A glycine, the second of an adjacent pair, begins a strand at this site on a translation initiation factor from a Saprospiraceae bacterium. With no side chains, the pair leaves open backbone between hydrophobic residues and a rim of lysines and arginines.

Target sequence: MNKKNKPLNDLSQLNLAYSTNPNQSFDQEDDEVEISPKNKQKIRVRLDTRLRAGKAVTRIDGLEESDKVLEEMCKKFKQKCGVGGSVKEGEIMIQGDHVQKIIAELISLGYKDTKRSGG

Starting minibinder, 93 residues: SNRLFVIRIEIRKDPGSTFGAFDANDLVFTYFINNDFMELLAGKEVTEDEDGTVYVTITDVPDNEEEFEAFRRYMIEKAAELGAVAEVTMEEQ

Structure prediction before any mutation:
């Protein structure tokens, strides 16, 4: 009948199986943590002009993606814009003024709540 | 008055490498963002000559030998990973 596992760790048969709430809660929490729908992420793109000599940085904030995904997005933005870029503290930073191009790209990727901010 | 410095970087690619001004610019931008030196981007200029040699200058750099050496090591290592050789110096402006 059982089982190399603990005799009563057959969770489908224990009240732990219908410990329905603990397992469900765990699964729900994992799902909520791992998935944030693109169209529900509130993405704001702004131009940072505080550098001297008229230099600017485009800043993308509000992405709820893993660092791996952020780095991949940053690489695509750098290639599309032909400039440098980096990810820092969940924010993507792209050299220069590319606000409109980046908003268009984010929307095309499914981030439909993407807007310009700071100005 | 406080002394300010210029960092100069000369980068020559290995045979077969595609290293260019875009790569040099991206390496510097990334380092300065990630290490809280964003203000130094204002004085950054990147050019590439006819032979494919890339030149970077960064002006108005504060006097900090330890931070310079860390940046110098980073540029040399990252250029080598991309098939290029970087020479990095700092001089008072």
């Amino acid at each position: 009948m059982n089982k190399k596992n603990k005799p009563l760790n057959d969770l489908s048969q224990l009240n732990l199986a219908y410990s329905t709430n603990p397992n469900q809660s765990f699964d729900q929490e994992d799902d909520e943590v791992e998935i944030s729908p693109k169209n529900k992420q509130k993405i704001r793109v702004r131009l940072d002009t505080r550098l001297r000599a008229g230099k600017a940085v485009t800043r993308i904030d509000g992405l709820e993606e893993s660092d791996k995904v952020l780095e991949e997005m940053c690489k695509k933005f750098k290639q599309k814009c032909g400039v440098g870029g980096s990810v820092k503290e969940g924010e993507i930073m792209i050299q220069g003024d590319h606000v409109q191009k980046i908003i268009a790209e984010l929307i095309s990727l499914g981030y439909k709540d993407t807007k310009r901010s700071g100005g | 008055s406080n002394r300010l410095f210029v960092i100069r970087i000369e980068i020559r690619k290995d045979p077969g490498s595609t290293f260019g001004a875009f790569d040099a610019n991206d390496l510097v931008f990334t380092y300065f963002i990630n290490n809280d030196f964003m203000e130094l981007l204002a004085g950054k200029e990147v050019t590439e000559d006819e032979d494919g040699t890339v030149y970077v200058t960064i002006t108005d750099v504060p006097d900090n030998e330890e931070e310079f050496e860390a940046f110098r090591r980073y540029m040399i290592e990252k250029a080598a990973e991309l098939g290029a050789v970087a020479e990095v110096t700092m001089e008072e402006q």

All structures and outcomes here were computed, so a higher score means a better predicted interface, with no experiment behind it.

The binder's first helix lay across the target's G84 and G85, presenting D26, F29 and I33. Its second helix and the following strand faced the target's L51, R52 and K55.

Step 1, M38E/K78E, scored far below the starting design. Binder M38, in the second helix, had rested against target D48 and V57. Glutamate formed a salt bridge with target R59 but came close to the negative D48, and binder A42 lost its backbone hydrogen bond to target K55. The binder's own position 78, in its third helix, had no lasting target contact as either residue.

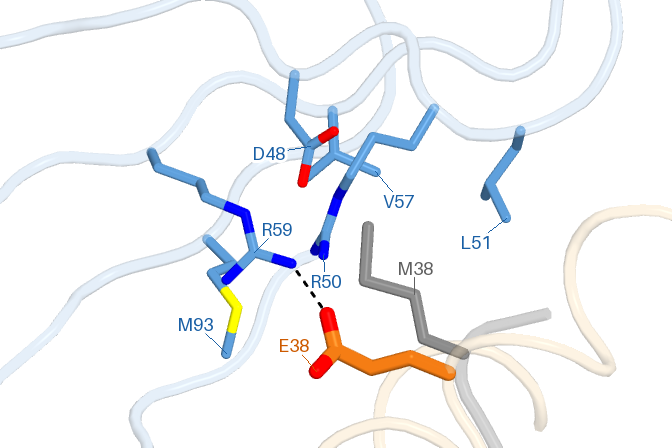
M38E near target D48, V57 and R59, with the old side chain gray, the new one orange and target residues blue. Each close-up shows one of several predicted models, with close polar atoms joined by dashes; some don't hold up in repeat predictions, and the text doesn't count them.

Step 2, M38E alone, scored below the start. The bridge to target R59 appeared again, but methionine's packing was gone, and binder F29 lost touch with target I94. The charge pair apparently did not repay those losses. The milder drop suggests that K78E had added harm, for reasons the contacts leave unclear.

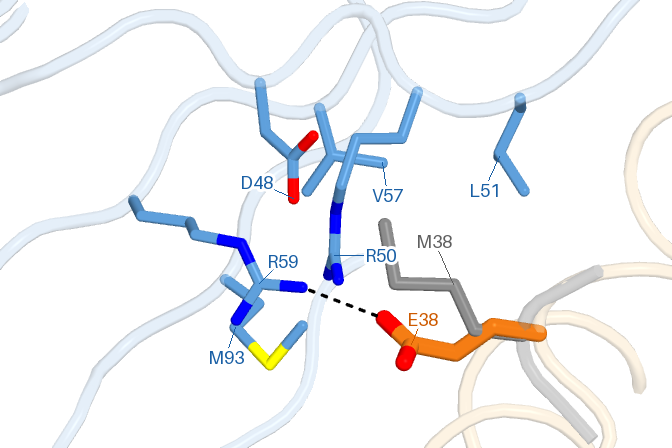
M38E alone, among target D48, L51, V57 and R59.

Step 3, M38E/A42G, scored above the start and became the best design so far. E38 again sat by target R59 and D48. In the second helix, G42 gave up alanine's contact with target L51 but kept the backbone bond to K55, while binder T59 gained a hydrogen bond to target R52. Comparison with step 2 credits A42G, at least alongside E38. Removing the methyl may have let this target loop settle differently.

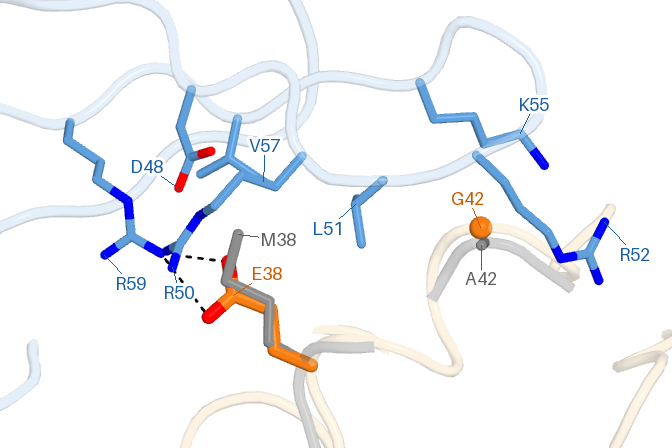
M38E/A42G with target D48, L51, R52, K55 and R59.

Step 4, F29L/N34R, scored far below the best design so far. The binder could no longer be placed reliably on the target. F29 had covered the target's glycine pair along with V57, M93 and Q95, and N34, on the same helix, had hydrogen-bonded to target S86. Either replacement could have been responsible.

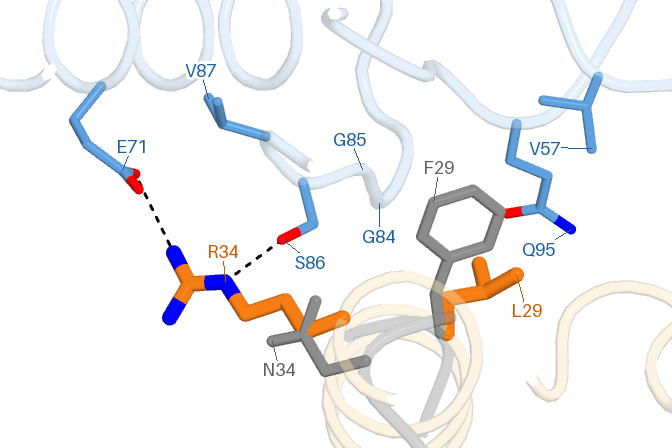
F29L/N34R with target V57, G84, G85, S86 and Q95.

In step 5, F29V also scored far below the best design so far. The binding position was again uncertain, this time from one replacement. A flat ring can lie closely over glycine backbone, whereas short, branched valine probably could not span that surface and reach target V57 and M93.

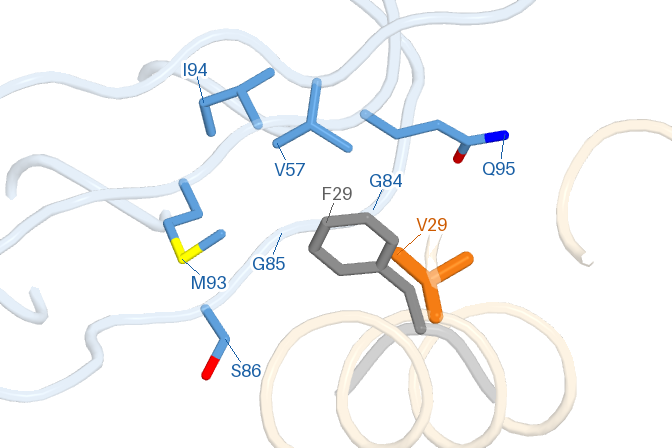
F29V beside target V57, G84, G85 and M93.

Step 6, K44L, scored above the best design so far and was carried forward. This residue on the binder's second strand bonded to target K55 through its backbone both before and after, and binder F29 added a contact with target S86. Removing a positive charge near K55 plausibly helped, although leucine made no new contact of its own.

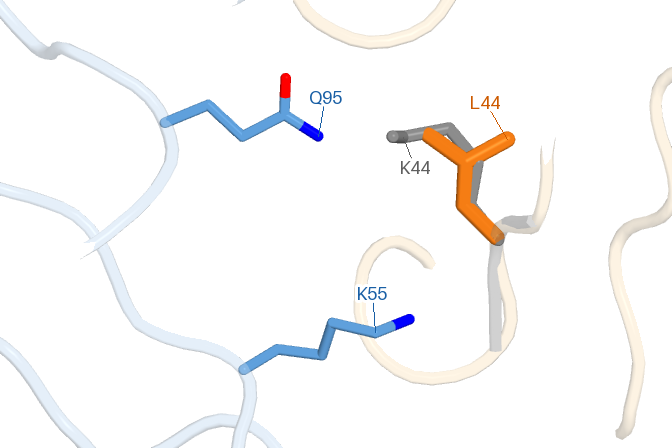
K44L next to target K55 and Q95.

L44H, in step 7, scored far below the leucine version. Histidine only grazed target Q95, and both binder positions 42 and 44 lost their backbone bonds to target K55. Binder L41 gained a backbone bond with target R52, suggesting a rearranged loop contact. Since histidine is usually neutral too, shedding charge was evidently not enough, and shape probably mattered.

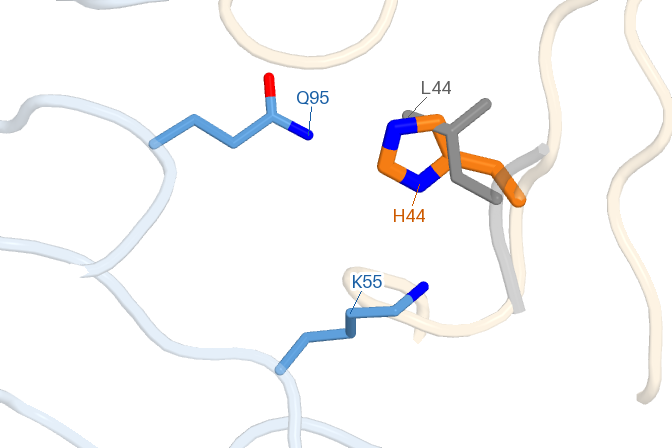
L44H with target K55 and Q95.

Step 8, G42S, scored about level with the best design so far, so glycine stayed. Serine kept the backbone bond to target K55, touched target R52 and hydrogen-bonded to its backbone. Binder T30 and L41 also gained contacts, but binder D60 stopped packing against R52. A small polar side chain fitted here without a net benefit.

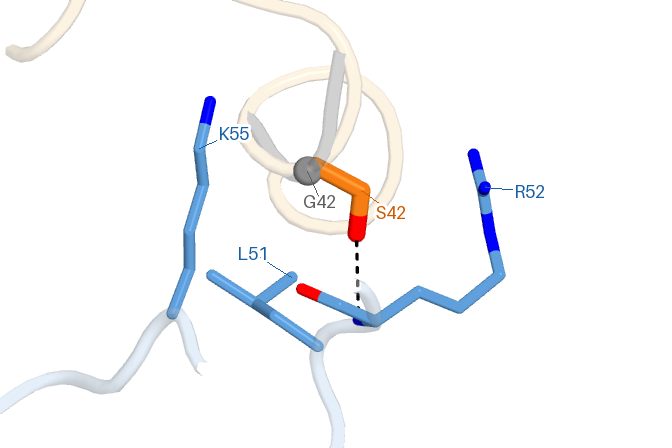
G42S beside target L51, R52 and K55.

With N34Q, step 9 scored above the best design so far and took its place. Glutamine kept the hydrogen bond from the binder's first helix to target S86 and added one to the backbone of target V87. It offers the same amide as asparagine on a longer arm, which likely let it reach further along the target strand.

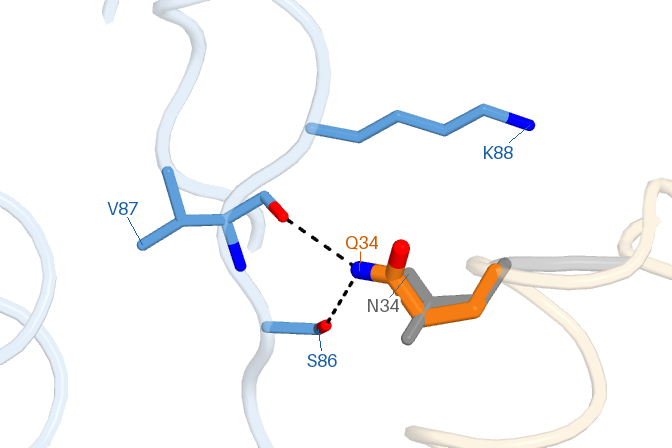
N34Q alongside target S86, V87 and K88.

Step 10, D26W, scored far below that design. Binder D26 had formed a salt bridge with target K78, nestled against G84 and hydrogen-bonded to the backbone of G85. With tryptophan, no dependable arrangement of the complex emerged. The large ring cannot replace the carboxylate's interactions and may also have crowded the first helix away.

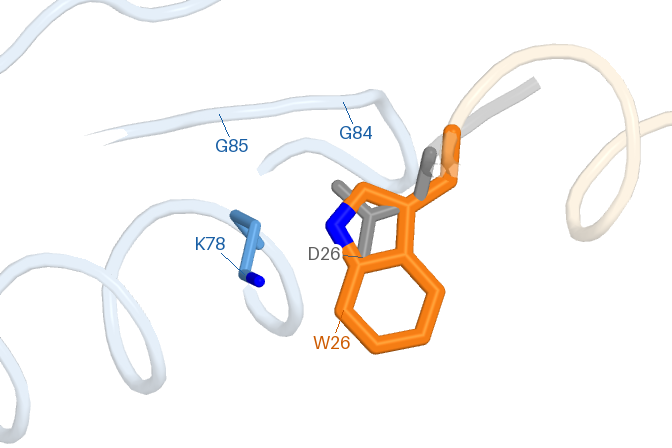
D26W facing target K78, G84 and G85.

D26L, step 11, likewise scored far below the best design so far. Leucine made only faint contact with target K78 and G84. Nearby, binder F22 lost target K78, F29 lost target S86, and T30 lost its bond to the target's G85 backbone. Leucine is much closer to aspartate in size, so both results at this position point to the missing carboxylate.

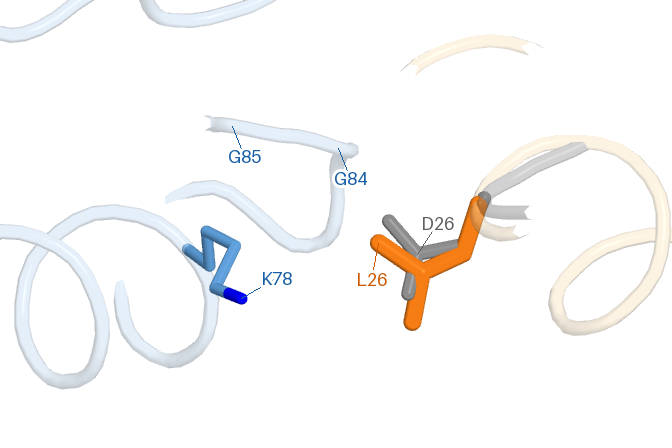
D26L near target K78, G84 and G85, with the old binder superimposed on the new pose.

Step 12 combined F29H/L44A and scored far below the best design so far. The prediction gave no trustworthy placement. Histidine put a smaller, more polar ring where phenylalanine had covered the target's glycines, while alanine trimmed the strand residue bonded to target K55. Both positions had already proved sensitive, so the blame cannot be divided.

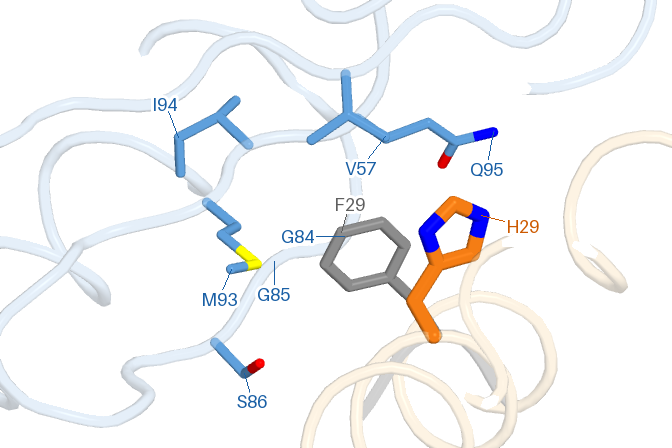
F29H over target V57, G84, G85 and M93.

G42M scored below the best design so far in step 13. Methionine reached target L51 and binder E38 gained a bridge to target R50. However, position 42 lost its backbone bond to target K55, and target R52 lost both its hydrogen bond from binder T59 and its bridge with binder D60. The long side chain seems to have displaced the loop from those partners.

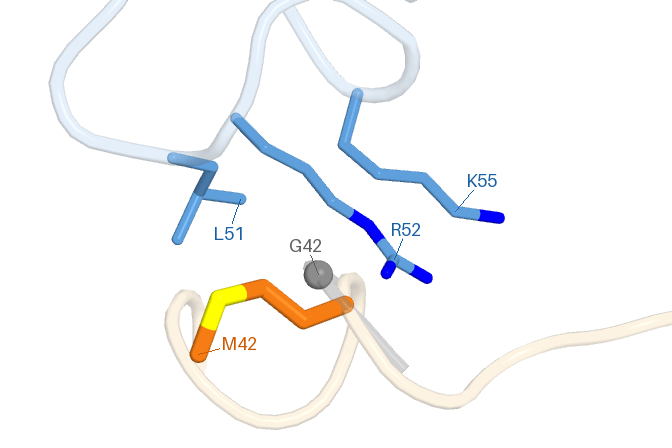
G42M with target L51, R52 and K55.

Step 14, L41S, also scored below the best design so far. Leucine, on the binder's second helix, had leaned against target L51, whereas serine only brushed L51 and K55. Binder F29 also lost target S86. Serine was probably too short and polar to cover the exposed target leucine.

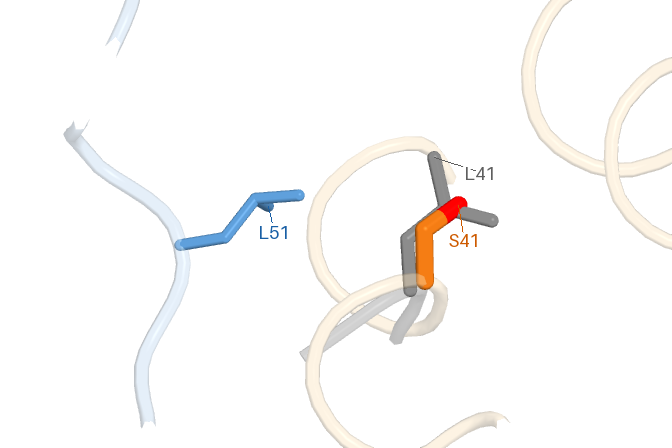
L41S opposite target L51.

The pair L41Q/G42K, in step 15, scored far below the best design so far. Glutamine still contacted target L51, but K42 hardly met L51 or K55 and lost the backbone bond. As with G42M, binder E38 found target R50 while binder T59 and D60 lost their side-chain bonds to target R52. A long, positive residue beside this basic loop is a plausible culprit, though neither replacement was tested alone.

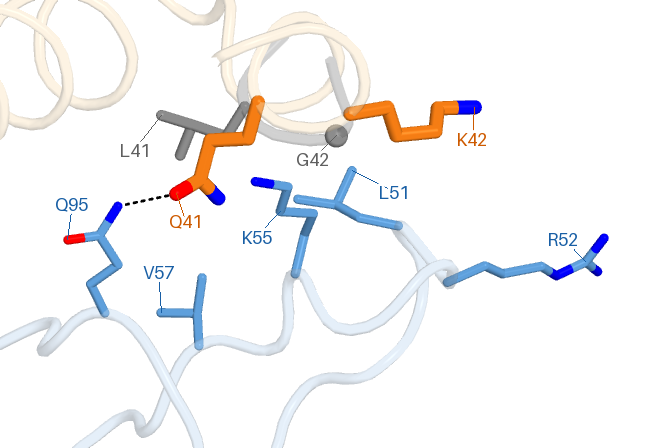
L41Q/G42K near target L51, R52 and K55.

Step 16, E45Y, scored much the same as the best design so far and was not kept. On the binder's second strand, a salt bridge to target K55 gave way to tyrosine lying against that lysine. Lysine offers both a charged tip and a hydrocarbon stem, so the two kinds of contact may have been worth about the same.

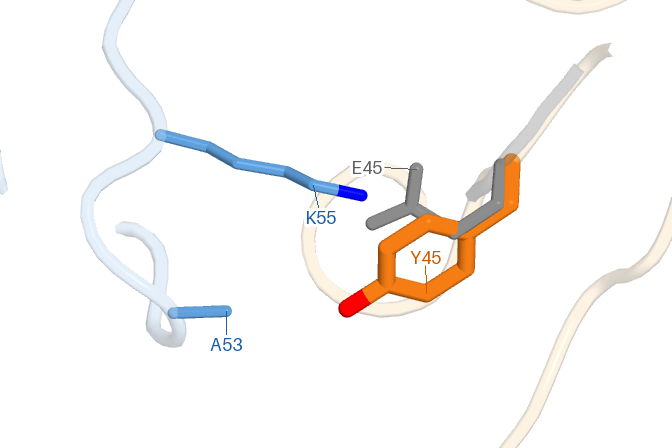
E45Y beside target A53 and K55.

In step 17, F29Q/E38Y scored far below the best design so far. The model could not settle on a bound position. The replacements removed both the ring over the target's glycines and the acid paired with target R59. Losing F29 may have sufficed, given step 5, but tyrosine's share is unknown.

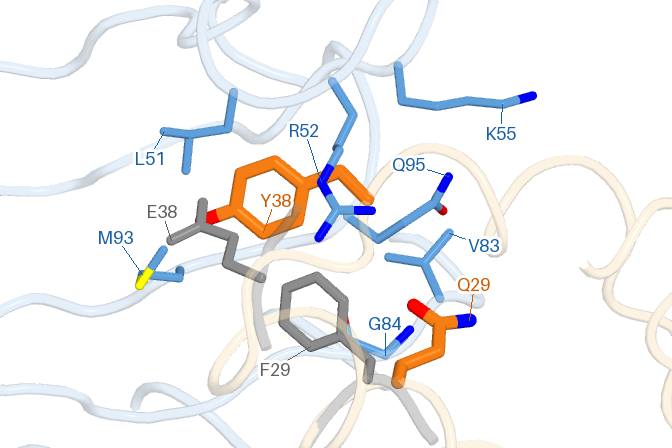
F29Q/E38Y with target L51, K55, G84, M93 and Q95.

Step 18, D36L, scored far below the best design so far. Aspartate, in the loop between the binder's first two helices, had formed a salt bridge with target K88, which leucine scarcely reached. Binder F29 regained target I94, but E38 lost its bridge to target R59 and binder T59 lost a hydrogen bond to target R52. The aspartate may have helped position the neighbouring helix as well as supplying charge.

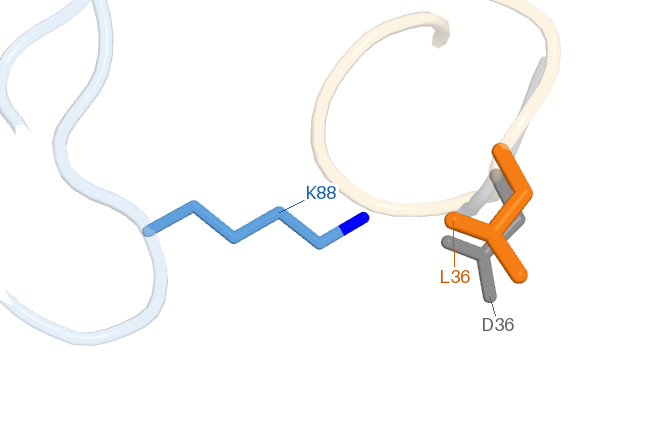
D36L next to target K88.

The best design overall was the one from step 9, carrying N34Q/M38E/A42G/K44L. It scored far above the start, and its interface was predicted with confidence.

Final sequence: SNRLFVIRIEIRKDPGSTFGAFDANDLVFTYFIQNDFEELLGGLEVTEDEDGTVYVTITDVPDNEEEFEAFRRYMIEKAAELGAVAEVTMEEQ

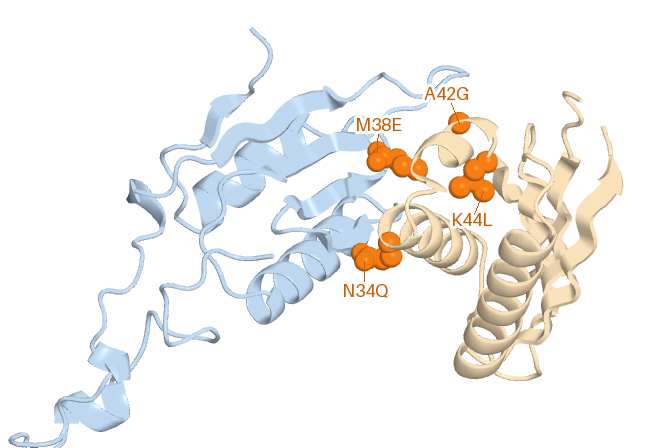
The whole final complex, with the target pale blue, the binder pale orange and side chains that differ from the start as orange spheres.

The predictions favor a first helix that places F29 over the target's G84 and G85, with a carboxylate at binder position 26 for target K78 and the G85 backbone. Every design lacking either residue scored far lower. Binder F22 and I33 extend the packing, N25 and T30 add hydrogen bonds, and glutamine is preferred to asparagine at 34 for reaching target S86 and V87. An acid at binder position 36 should stay opposite target K88.

Around the target's L51, R52 and K55, the predictions favor leucine at binder positions 41 and 44, glycine or serine at 42, and T59 and D60 within reach of R52. Binder position 45 accepts glutamate or tyrosine. E38 pairs with target R59, but was no improvement on its own. The replacements to avoid are those that swap the acids at binder 26 or 36 for hydrophobic residues, shrink 29 or 41, put a long side chain at 42, or place histidine at 44.